Student: What is the target, and where does the binder sit on it?

Tutor: The target is Mu-like prophage protein gp16. The binder, a nanobody, is modelled against a mostly helical patch with adjoining loops in the N-terminal half of the sequence.

Student: Here is the target sequence: MLNNAYRKRLIALVHIGKTQLKMDEATYRLFLQNTVNKNSCNEMDQTDLHNVLQTMAKMGAKVQLPFWQNRPSPKADKKLYLAKITALLAKHHLPPQYADGIAKRAFNIDQVQWLTVWQLKKVIQMLSVYDRKNKL

And here is the starting nanobody: EVQLVESGGGVVQPGGSLRLSCAASGFTFSKYKMYWYRQAAGIERELIASIGNNGSTMYVDSVKGRFTISRDNSENTMYLQMNSLRAEDTGLYYCAASRYVNGKLTAYWGQGTLVTVSS

Predicted starting complex, target first:
């Protein structure tokens, strides 16, 4: 399920990155075509938007994906597992709240970052099964 | 027919220098913004530098202070001077041109020239 507010935040971050990198329209449009083969943010899905933001960050833009905004910082031992969950969600155009739903249904825990390491591994396993069944 | 032909790639030791050239034909070179992109093995091609019609330049953080982009409109040629080369600069270097007019992008790409930085 695509979250409109989350999508708007990603698009805003792309525009911030464009400004920080001082890209004019010719540069920006070529960059989009090269990176995700699209002409505008309007044509992009969540995976495309994440790819563009990650690429802008590599180029020096100070743009941070908002996946974990307004949440307590995860402990270091959990960061890798949460990053894997983020990647799987983005690949399938699922919002961050999808992982919270899994945590609630499977473990009665409201947010995925509160899960233990073994619970996080279980969520990754469930998303990986979904990934295999829904690949193109 | 439009062509962008890169040259000047080769093998160099860390700390060394190379100068790349991109010879353009088949379009009005002075109307296009010019770019260097690079692609490391197994990684997506990424913008590293650009130079506009007016000579204004942009560099990504990883090459700032080490690489210099330039262009000569009378020779239809763009250059990339690469100094203080590092192993992570190894890759295929592509020349690109683009023009964005009336909501339409026109873009051209070269075939790339290989740069290898090895000890």
């Amino acid at each position: 399920m695509l979250n409109n507010a989350y999508r708007k935040r990603l698009i805003a971050l792309v525009h911030i990155g464009k400004t920080q990198l001082k890209m004019d329209e010719a540069t920006y449009r070529l960059f989009l075509q090269n990176t995700v083969n699209k002409n505008s943010c309007n044509e992009m899905d969540q995976t495309d938007l994440h790819n563009v933001l990650q690429t802008m960050a590599k180029m020096g833009a100070k743009v941070q994906l908002p996946f974990w905004q307004n949440r307590p910082s995860p402990k270091a031992d959990k960061k890798l597992y949460l990053a894997k969950i983020t990647a799987l969600l983005a690949k399938h155009h699922l919002p961050p709240q999808y992982a919270d739903g899994i945590a609630k249904r499977a473990f009665n825990i409201d947010q995925v970052q509160w899960l233990t390491v073994w619970q996080l591994k279980k969520v990754i396993q469930m998303l990986s099964v979904y990934d295999r069944k829904n690949k193109l | 027919e439009v062509q962008l032909v890169e040259s000047g790639g080769g093998v160099v030791q860390p700390g060394g220098s190379l100068r790349l050239s991109c010879a353009a034909s088949g379009f009005t070179f002075s109307k296009y913004k010019m770019y260097w992109y690079r692609q490391a093995a197994g990684i997506e091609r990424e913008l590293i530098a650009s130079i506009g019609n007016n000579g204004s330049t942009m560099y990504v953080d990883s090459v700032k202070g080490r690489f210099t982009i330039s262009r000569d409109n009378s020779e239809n040629t763009m250059y990339l001077q690469m100094n203080s080369l590092r192993a992570e600069d190894t890759g295929l270097y592509y020349c690109a041109a683009s023009r964005y007019v009336n909501g339409k992008l026109t873009a051209y790409w070269g075939q790339g020239t290989l740069v290898t930085v090895s000890s």

How do they meet?

Tutor: All structures and binding changes here are computed, not measured in a laboratory. Numbering is sequential along each chain and follows no antibody scheme.

In the binder's CDR1, Lys33 forms a salt bridge with target Asp24, and Tyr35 lies against target Thr27 and Leu30. From CDR3, Ser98, Tyr100 and Leu105 cover target Glu25, Ala26, Arg29 and Leu30. The framework reaches target Leu30, Asn34, Lys58 and Met59. Each variant is made from, and compared with, the best design so far, called the template.

Student: What does Y100N do?

Tutor: The modelled interface deteriorates sharply. Binder Tyr100 rests against target Glu25, Ala26 and Arg29, whereas asparagine only grazes the two charged residues. Binder Ser98 also loses its contacts, and binder Tyr35 its hydrogen bond to target Thr27. The broad ring probably helps seat its neighbours.

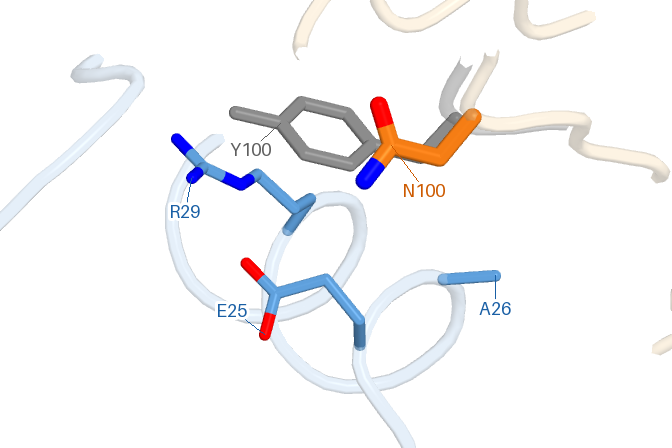
Y100N beside target Glu25, Ala26 and Arg29, with the old side chain gray, the new one orange and target residues blue. Dashes in these pictures mark polar contacts in a single prediction; the description keeps to bonds found in a majority of the models.

Student: And K33Y?

Tutor: It comes out ahead in the prediction and becomes the template. Lysine's salt bridge to target Asp24 and hydrogen bond to target Thr27 go, while tyrosine hydrogen-bonds to that aspartate and lies against it and target Ala26.

The pose shifts too. Binder Met58 and Asp61 meet target Met23 and Met59 respectively, and binder Tyr100 gains a hydrogen bond to target Arg29, though binder Trp109 leaves target Asn34. The benefit may owe as much to this repositioning as to the ring.

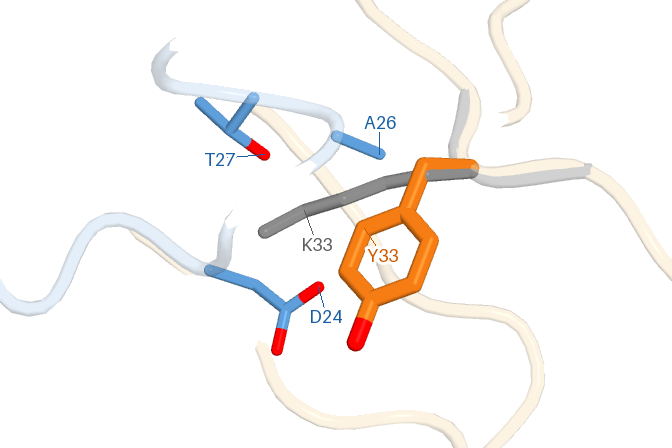
K33Y with target Asp24, Ala26 and Thr27.

Student: How does Y35R fare?

Tutor: It is predicted to diminish binding greatly. Binder Tyr35 hydrogen-bonds to target Ala26 and Thr27 and leans on target Leu30. With arginine, the nanobody cannot be placed reliably, so there are no new contacts to read. A long, charged side chain may be hard to accommodate beside these uncharged residues.

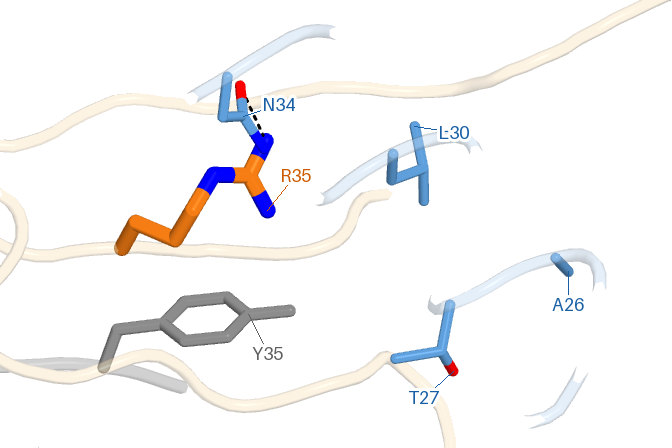
Y35R with target Ala26, Thr27, Leu30 and Asn34.

Student: What about L105K, in CDR3?

Tutor: That variant falls far behind in the prediction. The template's Leu105 nestles against target Arg29, Leu30 and Gln33, and lysine leaves the pose uncertain. Plausibly it sacrifices nonpolar packing while bringing a positive charge near the arginine.

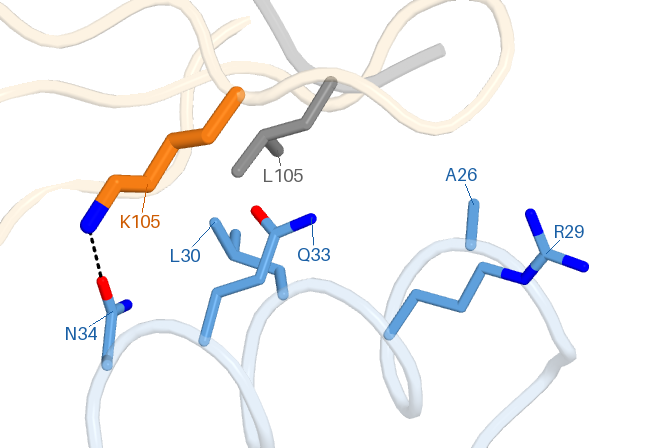
L105K with target Ala26, Arg29, Leu30, Gln33 and Asn34.

Student: What happens with S98V?

Tutor: The modelled interface deteriorates badly. Binder Ser98 hydrogen-bonds to the backbone of target Ala26 and touches target Leu30, while the valine variant has no dependable pose. Valine lacks the hydroxyl for that bond, and its branched shape may crowd the helix.

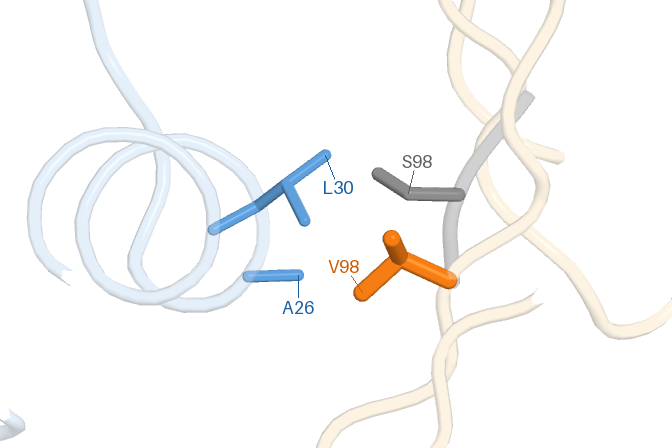
S98V with target Ala26 and Leu30.

Student: And L105E?

Tutor: Predicted binding diminishes steeply, and leucine's packing gives way to an uncertain arrangement. Glutamate could in principle pair with target Arg29, but both charges fare poorly here. That suggests the position needs a nonpolar surface against target Leu30 and the arginine's hydrocarbon stem.

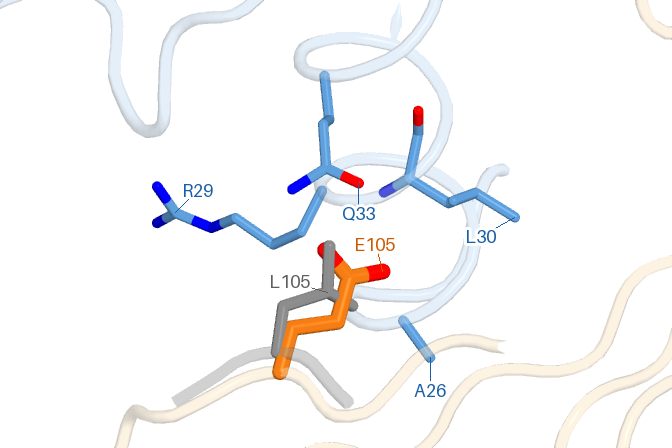
L105E, laid onto the template's pose, with target Ala26, Arg29, Leu30 and Gln33.

Student: What does S50E do in CDR2?

Tutor: It comes out far behind in the prediction. Binder Ser50 only brushes target Thr27, yet glutamate leaves no trustworthy pose. There may be too little room, or the new charge may be repelled by target Asp24. A light contact does not mean a position accepts anything.

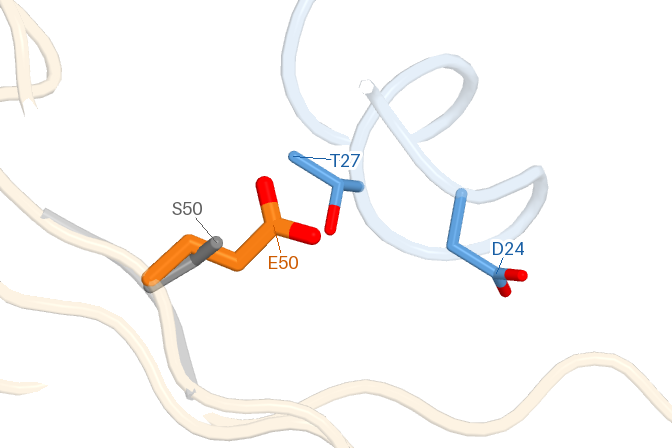
S50E, laid onto the template's pose, with target Asp24 and Thr27.

Student: How about Y100R?

Tutor: This replacement is predicted to diminish binding severely. Binder Tyr100 covers target Glu25, Ala26 and Arg29 and hydrogen-bonds to the last, whereas arginine gives no clear placement. Any attraction to the glutamate may be outweighed by losing the ring and facing another arginine.

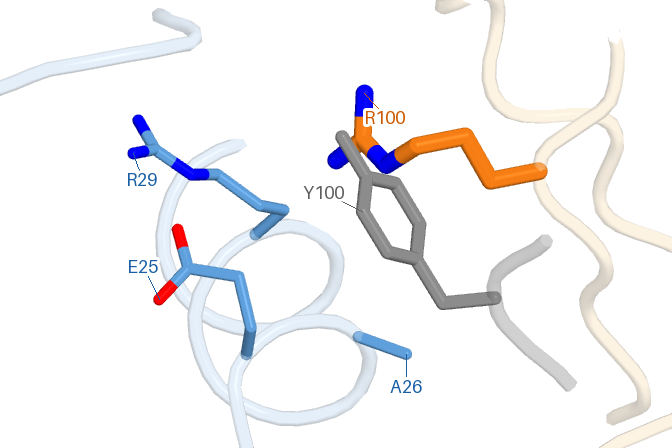
Y100R with target Glu25, Ala26 and Arg29.

Student: What comes of M58Y?

Tutor: The modelled interface deteriorates markedly. Binder Met58 touches target Met23, while tyrosine lies against target Leu21 and Met59 instead. Binder Trp109 regains target Asn34, but binder Asp61 loses its backbone hydrogen bond with target Met59 and its packing against target Met59 and Gly60. The rigid ring seems to make its contacts at a neighbour's expense.

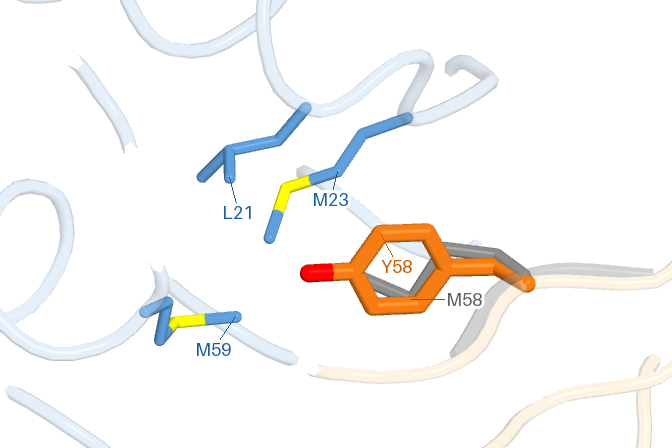
M58Y with target Leu21, Met23 and Met59.

Student: And S98T?

Tutor: It comes out behind in the prediction, though less drastically than valine. Threonine still touches target Leu30 but, despite its hydroxyl, loses the hydrogen bond to the backbone of target Ala26. Binder Tyr35 loses its bond to that backbone too, and binder Met58 parts from target Met23. Both branched replacements point to a tight space that suits serine.

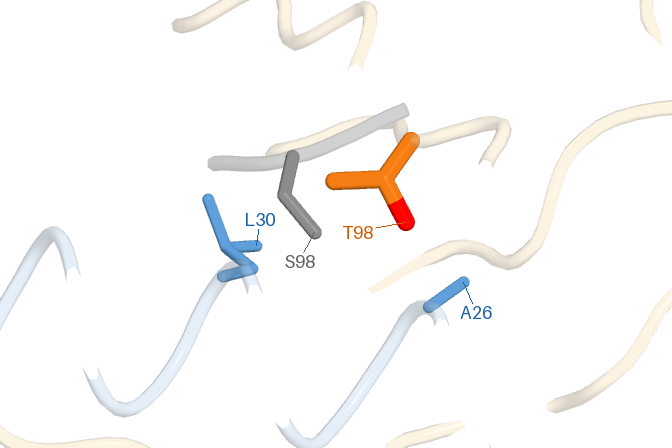
S98T with target Ala26 and Leu30.

Student: What does Y33N give?

Tutor: Predicted binding is essentially unchanged, and the template keeps Tyr33. Asparagine gives up the ring's packing but retains a hydrogen bond to target Asp24 and adds one to target Thr27. Binder Tyr35 loses its bond to target Ala26, and binder Met58 its contact with target Met23. Apparently a ring is dispensable at this position.

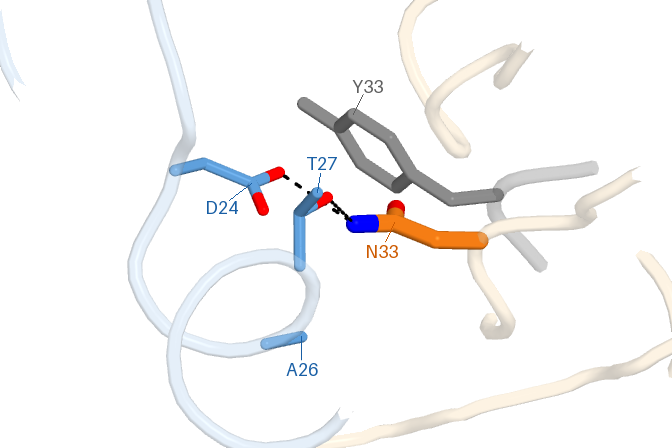
Y33N with target Asp24, Ala26 and Thr27.

Student: How does M58W compare with the template?

Tutor: It lands far behind in the prediction. Methionine's contact with target Met23 gives way to a pose too uncertain to interpret. Together with the tyrosine result, this suggests that a slender, flexible chain fits here better than a bulky aromatic one.

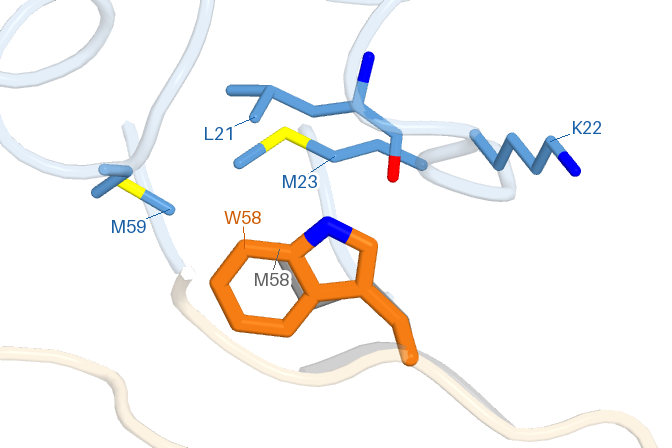
M58W, laid onto the template's pose, with target Leu21, Lys22, Met23 and Met59.

Student: And Y100F?

Tutor: The modelled interface holds about level, so the template stays. Phenylalanine loses the hydrogen bond to target Arg29 but still covers target Glu25, Ala26 and Arg29. Set beside asparagine and arginine, it implies that the ring matters much more than the hydroxyl.

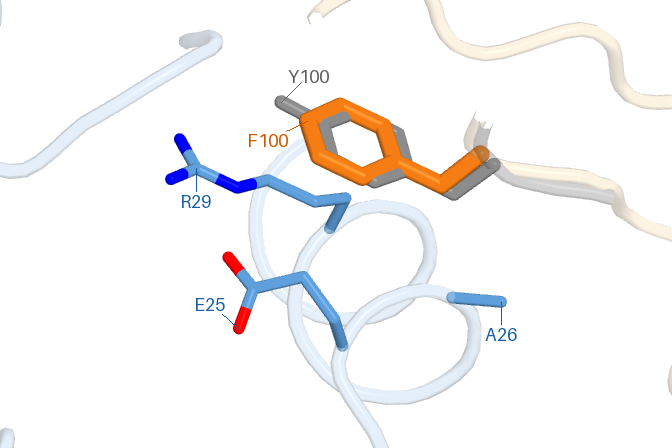
Y100F with target Glu25, Ala26 and Arg29.

Student: What about Y33G+Y100F?

Tutor: The pair is predicted to boost binding, and both replacements enter the template. Binder Gly33 has no stable contact where tyrosine meets target Asp24 and Ala26, while binder Phe100 keeps the ring's packing. Binder Trp109 regains target Asn34. However, binder Tyr35 loses its bond to target Ala26, and binder Met58 and Leu105 leave target Met23 and Leu30 respectively.

Since Y100F alone changes little, glycine probably makes the difference, at least alongside phenylalanine. The contacts do not explain why.

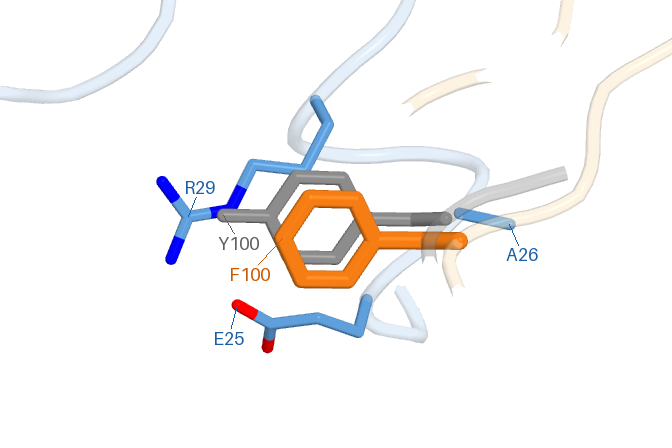
The Y100F replacement of Y33G+Y100F, with target Glu25, Ala26 and Arg29.

Student: What happens with Y35P?

Tutor: The modelled interface improves, and this variant becomes the template. Binder Tyr35 hydrogen-bonds to target Thr27 and presses on it and target Leu30, whereas proline only skims the leucine. Elsewhere, binder Tyr37 gains a hydrogen bond to the backbone of target Phe31, binder Leu47 settles against that same residue, and binder Ser50 hydrogen-bonds to target Thr27. Binder Thr90, Phe100 and Trp109 lose contact with target Ala83, Ala26 and Asn34 respectively.

A compact residue may let the surrounding surface fit more closely, which a long, charged arginine would not allow.

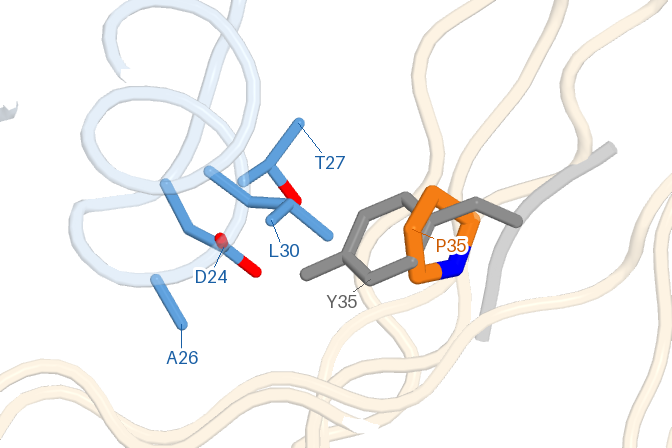
Y35P with target Asp24, Ala26, Thr27 and Leu30.

Student: Which design ranks highest overall?

Tutor: The one carrying K33G+Y35P+Y100F relative to the start. It comes out far ahead of the starting nanobody in the prediction, with a confidently modelled interface. Its sequence is: EVQLVESGGGVVQPGGSLRLSCAASGFTFSKYGMPWYRQAAGIERELIASIGNNGSTMYVDSVKGRFTISRDNSENTMYLQMNSLRAEDTGLYYCAASRFVNGKLTAYWGQGTLVTVSS

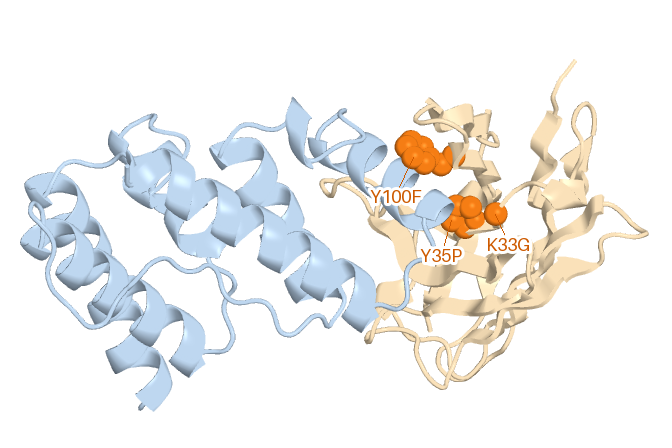
The whole final complex, with the target pale blue, the binder pale orange and the replacements K33G+Y35P+Y100F as orange spheres.

Student: So what does this target want from a binder?

Tutor: The predictions favor a largely uncharged surface around target Leu30, supplied by binder Ser98, Leu105, Ala107 and Trp109. In CDR3 they favor a small hydrogen-bonding serine at 98 for the backbone of target Ala26, an aromatic ring at 100 against target Glu25 and Arg29, and a nonpolar chain at 105. In CDR2 they favor a small Ser50 by target Thr27 and a flexible Met58 along target Leu21, Lys22 and Met23.

The framework carries much of the rest. Binder Tyr37, Arg45 and Leu47 engage target Phe31 and Asn34 between them, and binder Leu47, Val60 and Asp61 meet target Met59, although no variant tests these positions.

The predictions argue against charge at binder position 105, arginine at 35 or 100, asparagine at 100, glutamate at 50, branching at 98 and large rings at 58. In CDR1 they favor compact residues, glycine at 33 and proline at 35, even though these make little direct contact with the target.